Target, a DUF465 domain-containing protein from Sphingomonadales (possibly one domain of it): MSELGHDLHALFPAQREILHALKLESAHYRFLADRHHELAQQISRIEGGLDAASDDRLEDLKKQRLTLLDEVAEMIADRQDV

Starting minibinder, 63 residues: SAAEELRRELAAILHKEIRDLAALRRRRGDPTGNLADVIADFRRDFRAVFRGIFPEDLLAEAQ

Predicted structure:
């Protein structure tokens, strides 16, 4: 079972300390991490054949996941500038 | 640098996801299952957070 926030650490392994600080300090980051986890689980179930979805639906979910990652990357970059 | 490392991490994510989507479309018989079509869709919606990040290897494969 993956934990909330662990998915993002796997995607940004060099940013572990920044992600940990964001988890403690930012409600917005926690919202993004929760949303990312939900999308990742939904996509995994569709790709594993447990849930049915159209091509358009699966692609839309993957695009939503990438949008969340773009926002997370922006938050990481903002902290690196300090 | 930390900025270079973040850029590499984001590029790797984009590279994998776009290739996975192209493969998904092809396996399901979708006529838009080539990399160029996937890239065009993502460029419309996706904003490079780090000022022009878009993997050159991915663009080369789309040709």
């Amino acid at each position: 079972m993956s934990e909330l926030g662990h998915d993002l650490h796997a995607l940004f392994p060099a940013q572990r300390e920044i992600l940990h600080a964001l988890k403690l300090e930012s409600a917005h980051y926690r919202f993004l991490a929760d949303r990312h986890h939900e999308l990742a689980q939904q996509i995994s179930r569709i790709e594993g054949g447990l849930d049915a979805a159209s091509d358009d639906r699966l692609e839309d979910l993957k695009k939503q996941r990438l949008t969340l990652l773009d926002e997370v990357a922006e938050m990481i970059a903002d902290r690196q500038d300090v | 640098s930390a900025a270079e490392e973040l850029r590499r991490e984001l590029a790797a994510i984009l590279h994998k996801e776009i290739r996975d989507l192209a493969a998904l479309r092809r396996r399901r018989g979708d006529p838009t299952g080539n990399l160029a079509d996937v890239i065009a869709d993502f460029r419309r919606d996706f904003r490079a957070v780090f000022r022009g990040i878009f993997p050159e290897d991915l663009l080369a494969e789309a040709q």

The site combines a largely nonpolar patch, around target L11, F12, P13, I76 and A77, with a charged helical face running from D55 to D70 that also exposes L58 and L66. The binder's first helix spans both. Its second helix and the following loop lie against target K63, L66 and D70. Every structure and binding effect described here is computed, not measured.

Each variant is made from the working design, the best so far, and compared with it. Swap positions always refer to the binder.

## Variant 1: position 9

Swapping E to Q at position 9 leaves predicted affinity about the same, and the starting binder remains the working design. Binder E9, in the first helix, rests against target F12, P13 and A14 and hydrogen bonds to Q15 and the A14 backbone. Glutamine only grazes target L11 and F12, and binder A2 loses target Q80. The contacts do not explain why these losses cost so little.

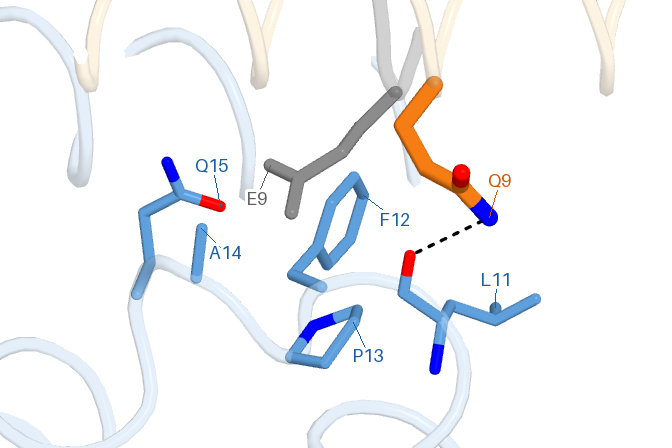
E to Q at position 9, with the old side chain gray, the new one orange and target L11, F12, P13, A14 and Q15 blue. Only one of the repeated predictions is pictured each time, with dashes for its possible hydrogen bonds; some don't hold up in repeat predictions, and the text doesn't count them.

## Variant 2: position 10

With L to I at position 10, predicted affinity increases, and this becomes the working design. Leucine has no steady target contact from this first-helix position, whereas isoleucine meets target A73. Binder A48 also gains a backbone hydrogen bond to target D70. Branching closer to the backbone may fit better beside the small alanine.

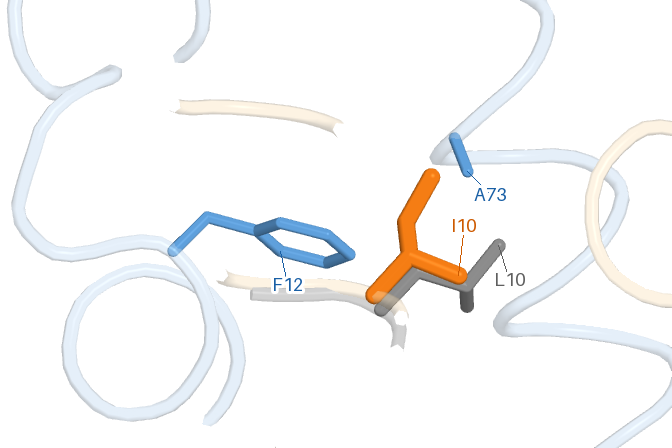
L to I at position 10, with target F12 and A73.

## Variant 3: positions 2, 47 and 49

Together, A to P at position 2, R to P at position 47 and V to L at position 49 rank far higher, and all three are carried forward. Binder P2 retains the backbone hydrogen bond to target Q80, while loop position 47 only brushes target D70 before and after. The longer side chain at position 49 trades target A73 and E74 for L69 and D70, keeping its backbone bond to D70. Binder R27 gains a salt bridge to target D55, though binder I10 loses target A73. Better nonpolar packing and a stiffer loop are plausible causes, but this variant cannot separate them.

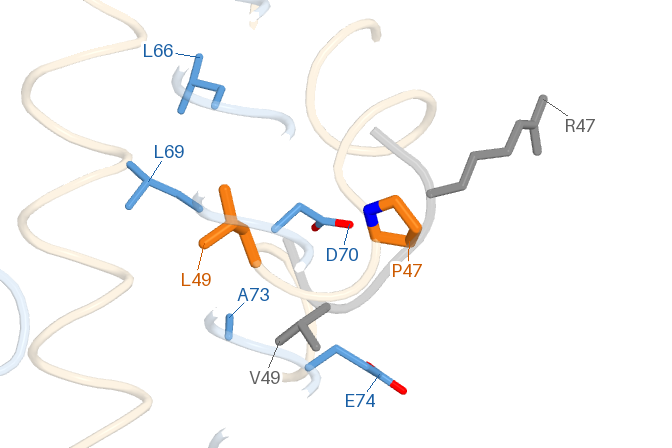
V to L at position 49 and R to P at position 47, with target L66, L69, D70, A73 and E74.

## Variant 4: position 47

P to A at position 47 is predicted to destabilize the complex greatly, so proline stays. Proline hardly reaches target D70, and alanine has no steady contact. The neighbours change more: binder F46 loses target T67 and D70, and a backbone bond to D70 passes from binder A48 to F50. Proline's restricted backbone probably holds the loop in a useful shape.

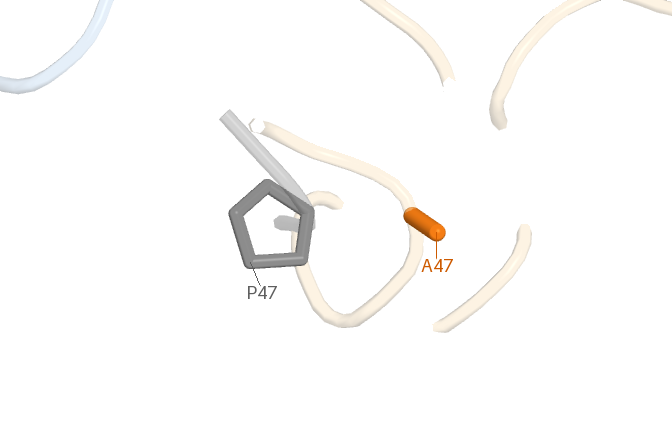
P to A at position 47, with the old binder laid onto the new pose and no target residue near enough to draw.

## Variant 5: position 9

Predicted affinity decreases sharply with E to F at position 9, and the swap is dropped. The ring touches only target P13 and cannot make glutamate's hydrogen bonds to A14 and Q15. Binder P2 and L6 also lose target Q80 and A77, respectively. Since glutamine is tolerated, the likely problem is a bulky nonpolar group against this loop more than the missing charge.

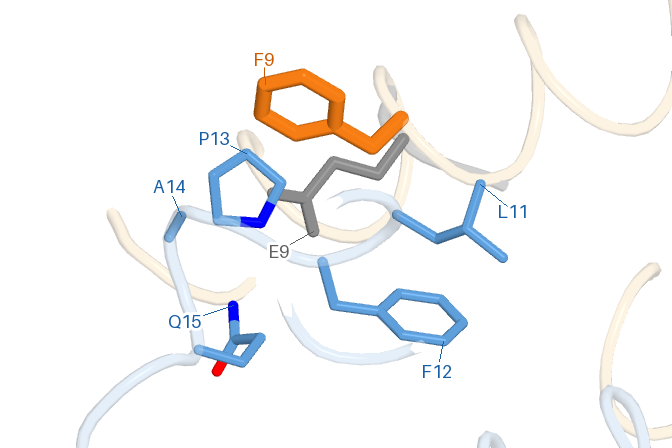
E to F at position 9, beside target L11 through Q15.

## Variant 6: position 21

L to V at position 21 ranks higher and joins the working design. Both side chains lie against target E59 from the first helix. The gains are nearby, where binder D20, R25 and R27 now pack against target K62, E59 and D55, respectively. A smaller side chain may let this stretch settle closer to the charged face.

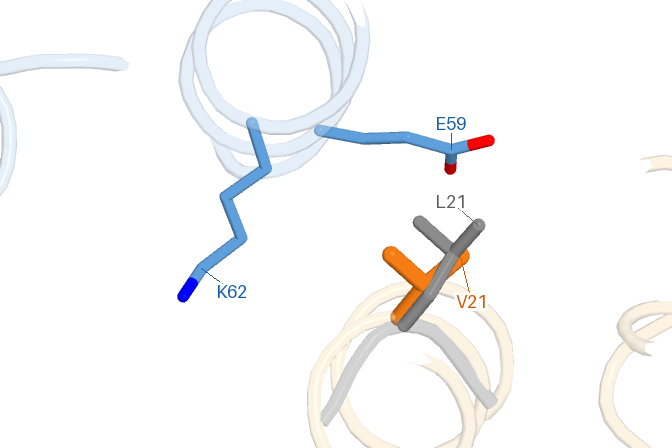
L to V at position 21, with target E59 and K62.

## Variant 7: positions 6, 9 and 21

Combining L to W at position 6, E to L at position 9 and V to K at position 21 ranks far lower, and none is kept. The binder shifts on the target. Where L6 contacts target F12, Q15, I76 and A77, tryptophan reaches only P13, and leucine at position 9 loses glutamate's hold on the target loop. Binder K21 forms a salt bridge with target E59, but the new contacts apparently cannot make up for displacing the start of the helix.

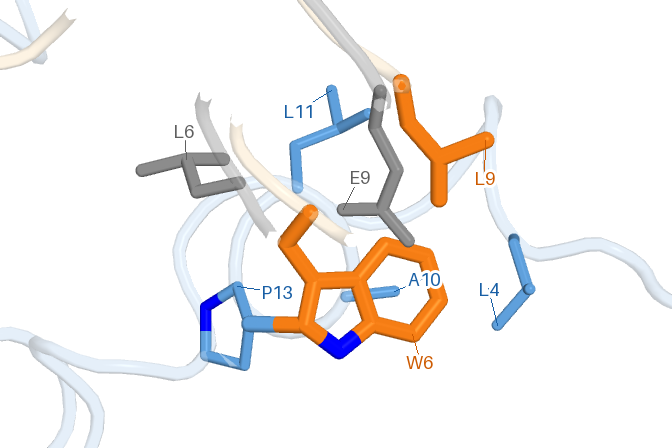
L to W at position 6 and E to L at position 9, with the old binder laid onto the new pose beside target L4, A10, L11 and P13.

## Variant 8: positions 10, 25 and 46

A large decrease in predicted affinity follows I to V at position 10, R to H at position 25 and F to M at position 46, so the working design stands. Position 10 has only glancing contact either way. Histidine replaces arginine's salt bridge to target E59 with a hydrogen bond, and methionine keeps target L66, T67 and D70 but loses K63. Both weaker charge pairing and the loss of a broad ring could contribute.

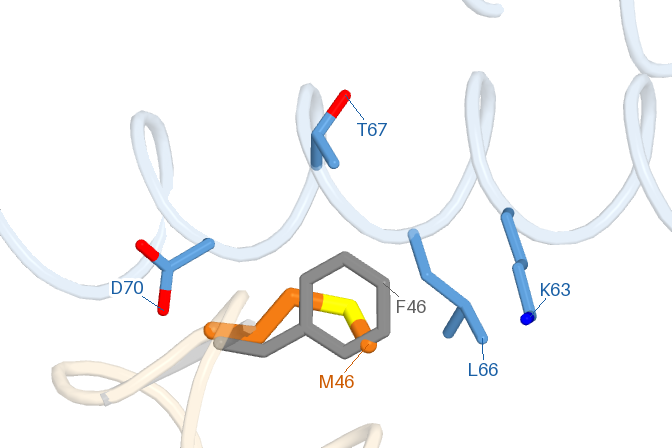
F to M at position 46, with target K63, L66, T67 and D70.

## Variant 9: position 6

L to Y at position 6 ranks about level with the working design, which keeps leucine. Tyrosine still covers target F12, Q15 and I76, though not A77. Hydrogen bonds from binder P2 and E9 to target Q80 and Q15 disappear, while binder A48 gains target A73. The patch seems able to take a ring without benefiting from it.

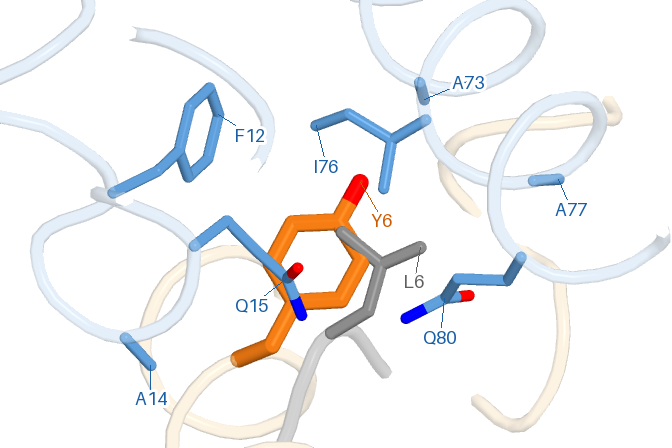
L to Y at position 6, with target residues including F12, Q15, I76 and A77.

## Variant 10: position 54

Predicted affinity is essentially unchanged by F to K at position 54, which is not carried forward. Neither side chain makes steady contact with the target from this loop position, which probably explains why such different chemistry matters so little.

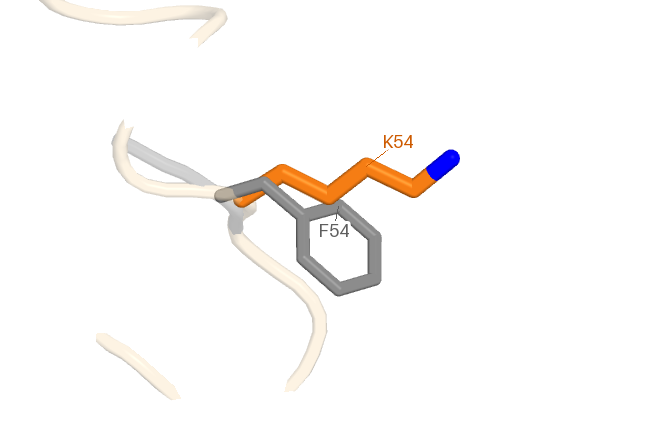
F to K at position 54, with no target residue close enough to show.

## Variant 11: positions 28, 42 and 46

R to M at position 28, F to L at position 42 and F to S at position 46 are together predicted to destabilize the complex strongly, and are discarded. Methionine still lies against target D55 and D56 but lacks the charge for arginine's salt bridges to D56 and E59. Binder L42 retains target K63 and L66. Serine reaches only target D70, where the ring also covers K63, L66 and T67. Lost charge pairing and lost packing may both matter.

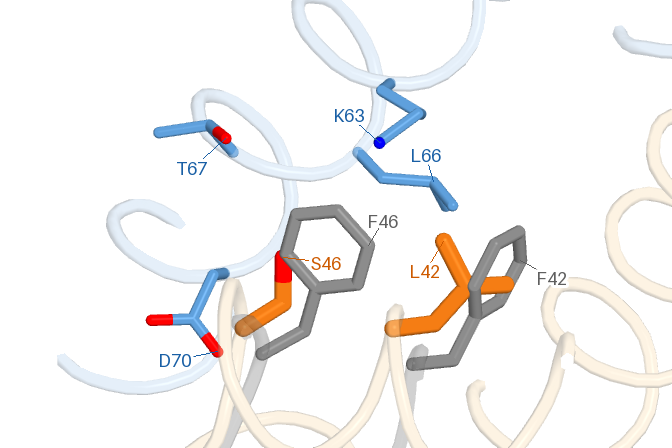
F to S at position 46 and F to L at position 42, with target K63, L66, T67 and D70.

## Variant 12: positions 6, 9 and 28

The variant with L to Y at position 6, E to Y at position 9 and R to N at position 28 ranks much lower and is set aside. Binder Y6 packs as it does when introduced alone. Binder Y9 touches only target P13, and N28 offers a hydrogen bond to target D56 in place of salt bridges to D56 and E59. Because the position 6 swap is neutral by itself, suspicion falls on the other two.

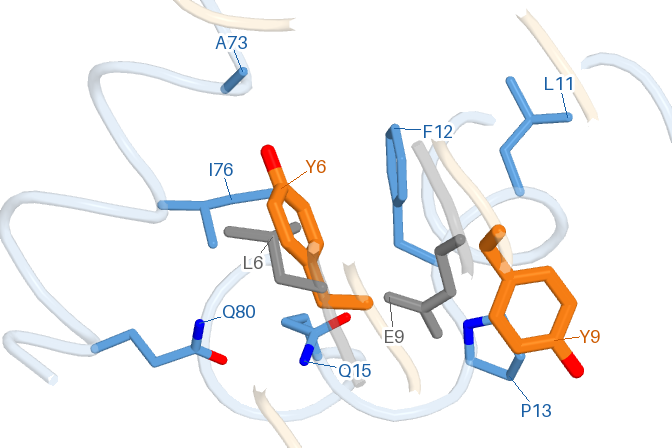
L to Y at position 6 and E to Y at position 9, with target residues including F12, P13, Q15 and I76.

## Variant 13: positions 5, 42 and 48

With E to L at position 5, F to I at position 42 and A to Q at position 48, predicted affinity decreases steeply, and the working design is unchanged. Position 5 meets target A14 either way. Isoleucine keeps target L66 but loses K63, and binder Q48 lacks alanine's backbone bond to target D70. Binder L49 also leaves target L69, suggesting a less well seated loop, though no single swap can be blamed.

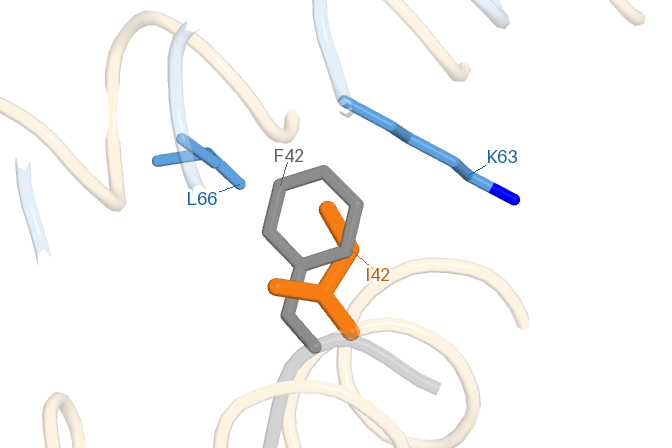
F to I at position 42, with target K63 and L66.

## Variant 14: position 42

On its own, F to L at position 42 ranks lower, so phenylalanine stays. Both residues reach target K63 and L66 from the second helix, but the salt bridge between binder E17 and target K62 is lost. The larger ring may fill this space better and support the neighbouring charge pair.

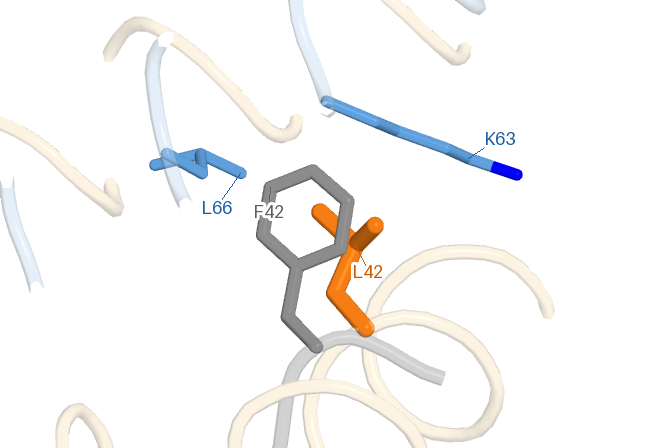
F to L at position 42, beside target K63 and L66.

## Variant 15: positions 6, 42 and 46

Predicted affinity decreases with L to F at position 6, F to L at position 42 and F to H at position 46, and none is adopted. Binder F6 stays on the nonpolar patch, trading target A77 for A73. Histidine loses target K63 but hydrogen bonds to T67. Binder L42 keeps its partners, and the bridge from binder E17 to target K62 again breaks. The position 42 swap ranks lower even alone, so the other two need not be costly.

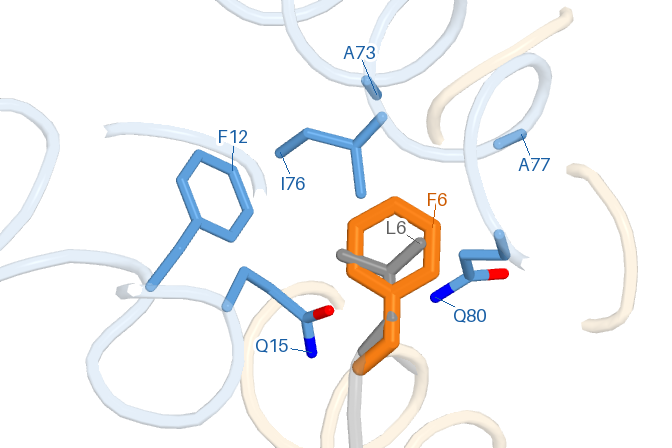
L to F at position 6, with target F12, Q15, A73, I76, A77 and Q80.

## Variant 16: position 42

F to Y at position 42 ranks far lower and is not retained. The ring still lies against target K63 and L66, but binder D20 and R27 lose their packing with target K62 and D55. The added hydroxyl may be hard to accommodate and so disturb the first helix, although the local contacts do not explain an effect this large.

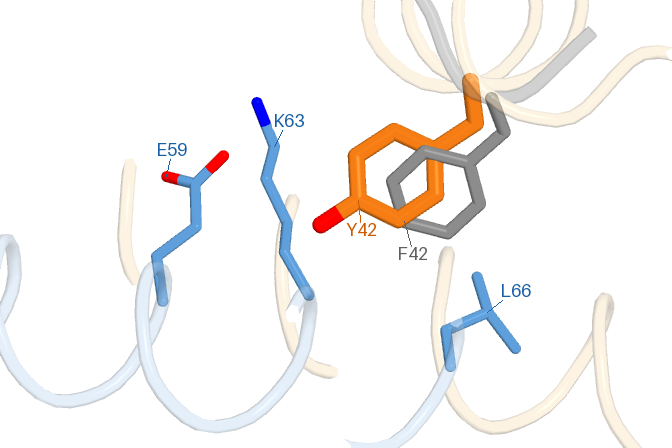
F to Y at position 42, with target E59, K63 and L66.

## Variant 17: position 49

Changing L to T at position 49 is predicted to destabilize the complex substantially, and leucine remains. Threonine keeps the backbone bond to target D70 and adds another hydrogen bond to it, but gives up target L69. Binder E17 also loses target K62 and L66. An extra polar contact appears to be a poor substitute for leucine's nonpolar reach.

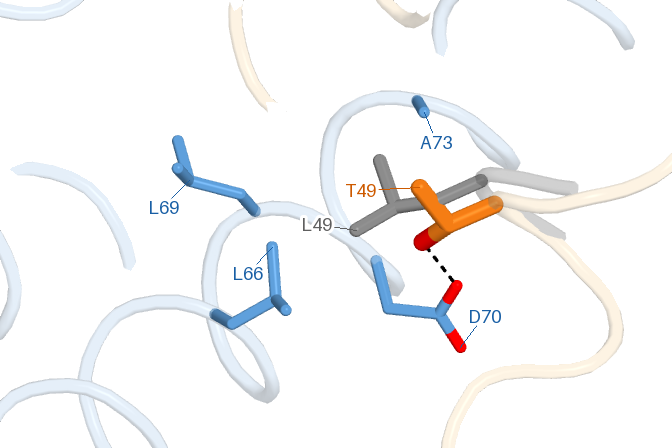
L to T at position 49, with target L66, L69, D70 and A73.

## Variant 18: position 24

L to A at position 24 brings a large decrease in predicted affinity, so the working design keeps leucine. From the first helix, leucine fits among target D55, L58, E59 and K62, while alanine scarcely reaches D55. Packing by binder D20, R25 and R27 is lost too. Leucine probably provides a nonpolar anchor against target L58 and the carbon portions of the charged side chains around it.

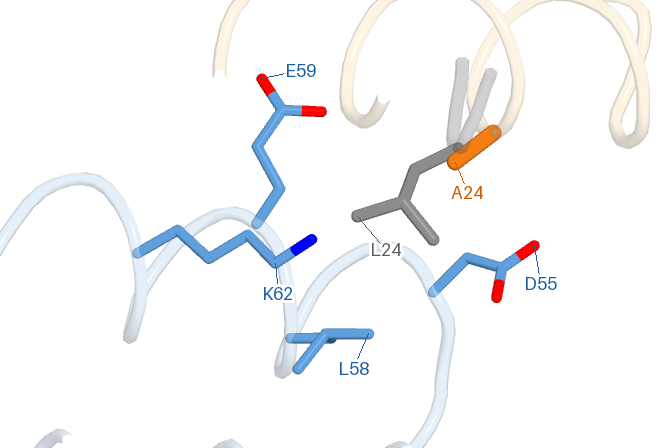
L to A at position 24, with target D55, L58, E59 and K62.

## The overall best design

The best design is variant 6: SPAEELRREIAAILHKEIRDVAALRRRRGDPTGNLADVIADFRRDFPALFRGIFPEDLLAEAQ

It ranks far higher than the start and carries A to P at position 2, L to I at position 10, L to V at position 21, R to P at position 47 and V to L at position 49. Its interface is predicted with confidence.

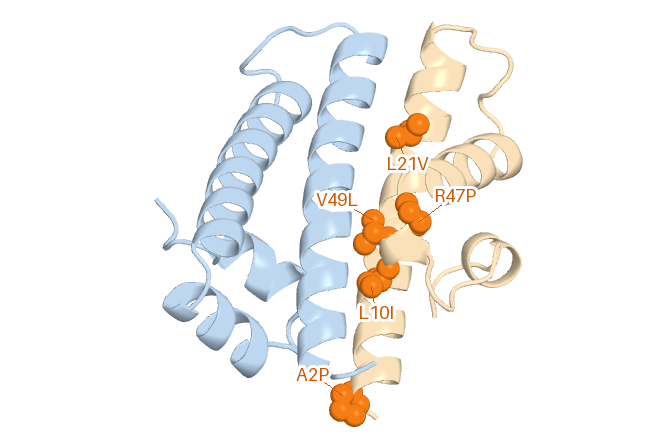
The whole final complex, with the target pale blue, the binder pale orange and side chains that differ from the start as orange spheres.

## What the predictions favor

At the patch around target F12 and I76, the predictions favor leucine at binder position 6, with tyrosine tolerated, and isoleucine over leucine at position 10. Position 9 suits glutamate or glutamine, and every variant with an aromatic or nonpolar residue there ranks far lower.

Along the charged face, they favor a compact valine at position 21 and leucine over alanine at position 24. The best design pairs binder E17 with target K62 and R65, and binder R25, R27 and R28 with the acidic cluster of target D55, D56 and E59. Keeping these charges looks prudent, although R25 and R28 are replaced only alongside other swaps, and E17 and R27 are untested.

Around target L66 to D70, they favor phenylalanine at binder position 42, proline at 47 and leucine at 49. Support for binder F46 and A48 comes only from combined swaps. The clearest things to avoid are phenylalanine at position 9, alanine at 24 or 47, tyrosine or leucine at 42, and a short polar side chain such as threonine at 49.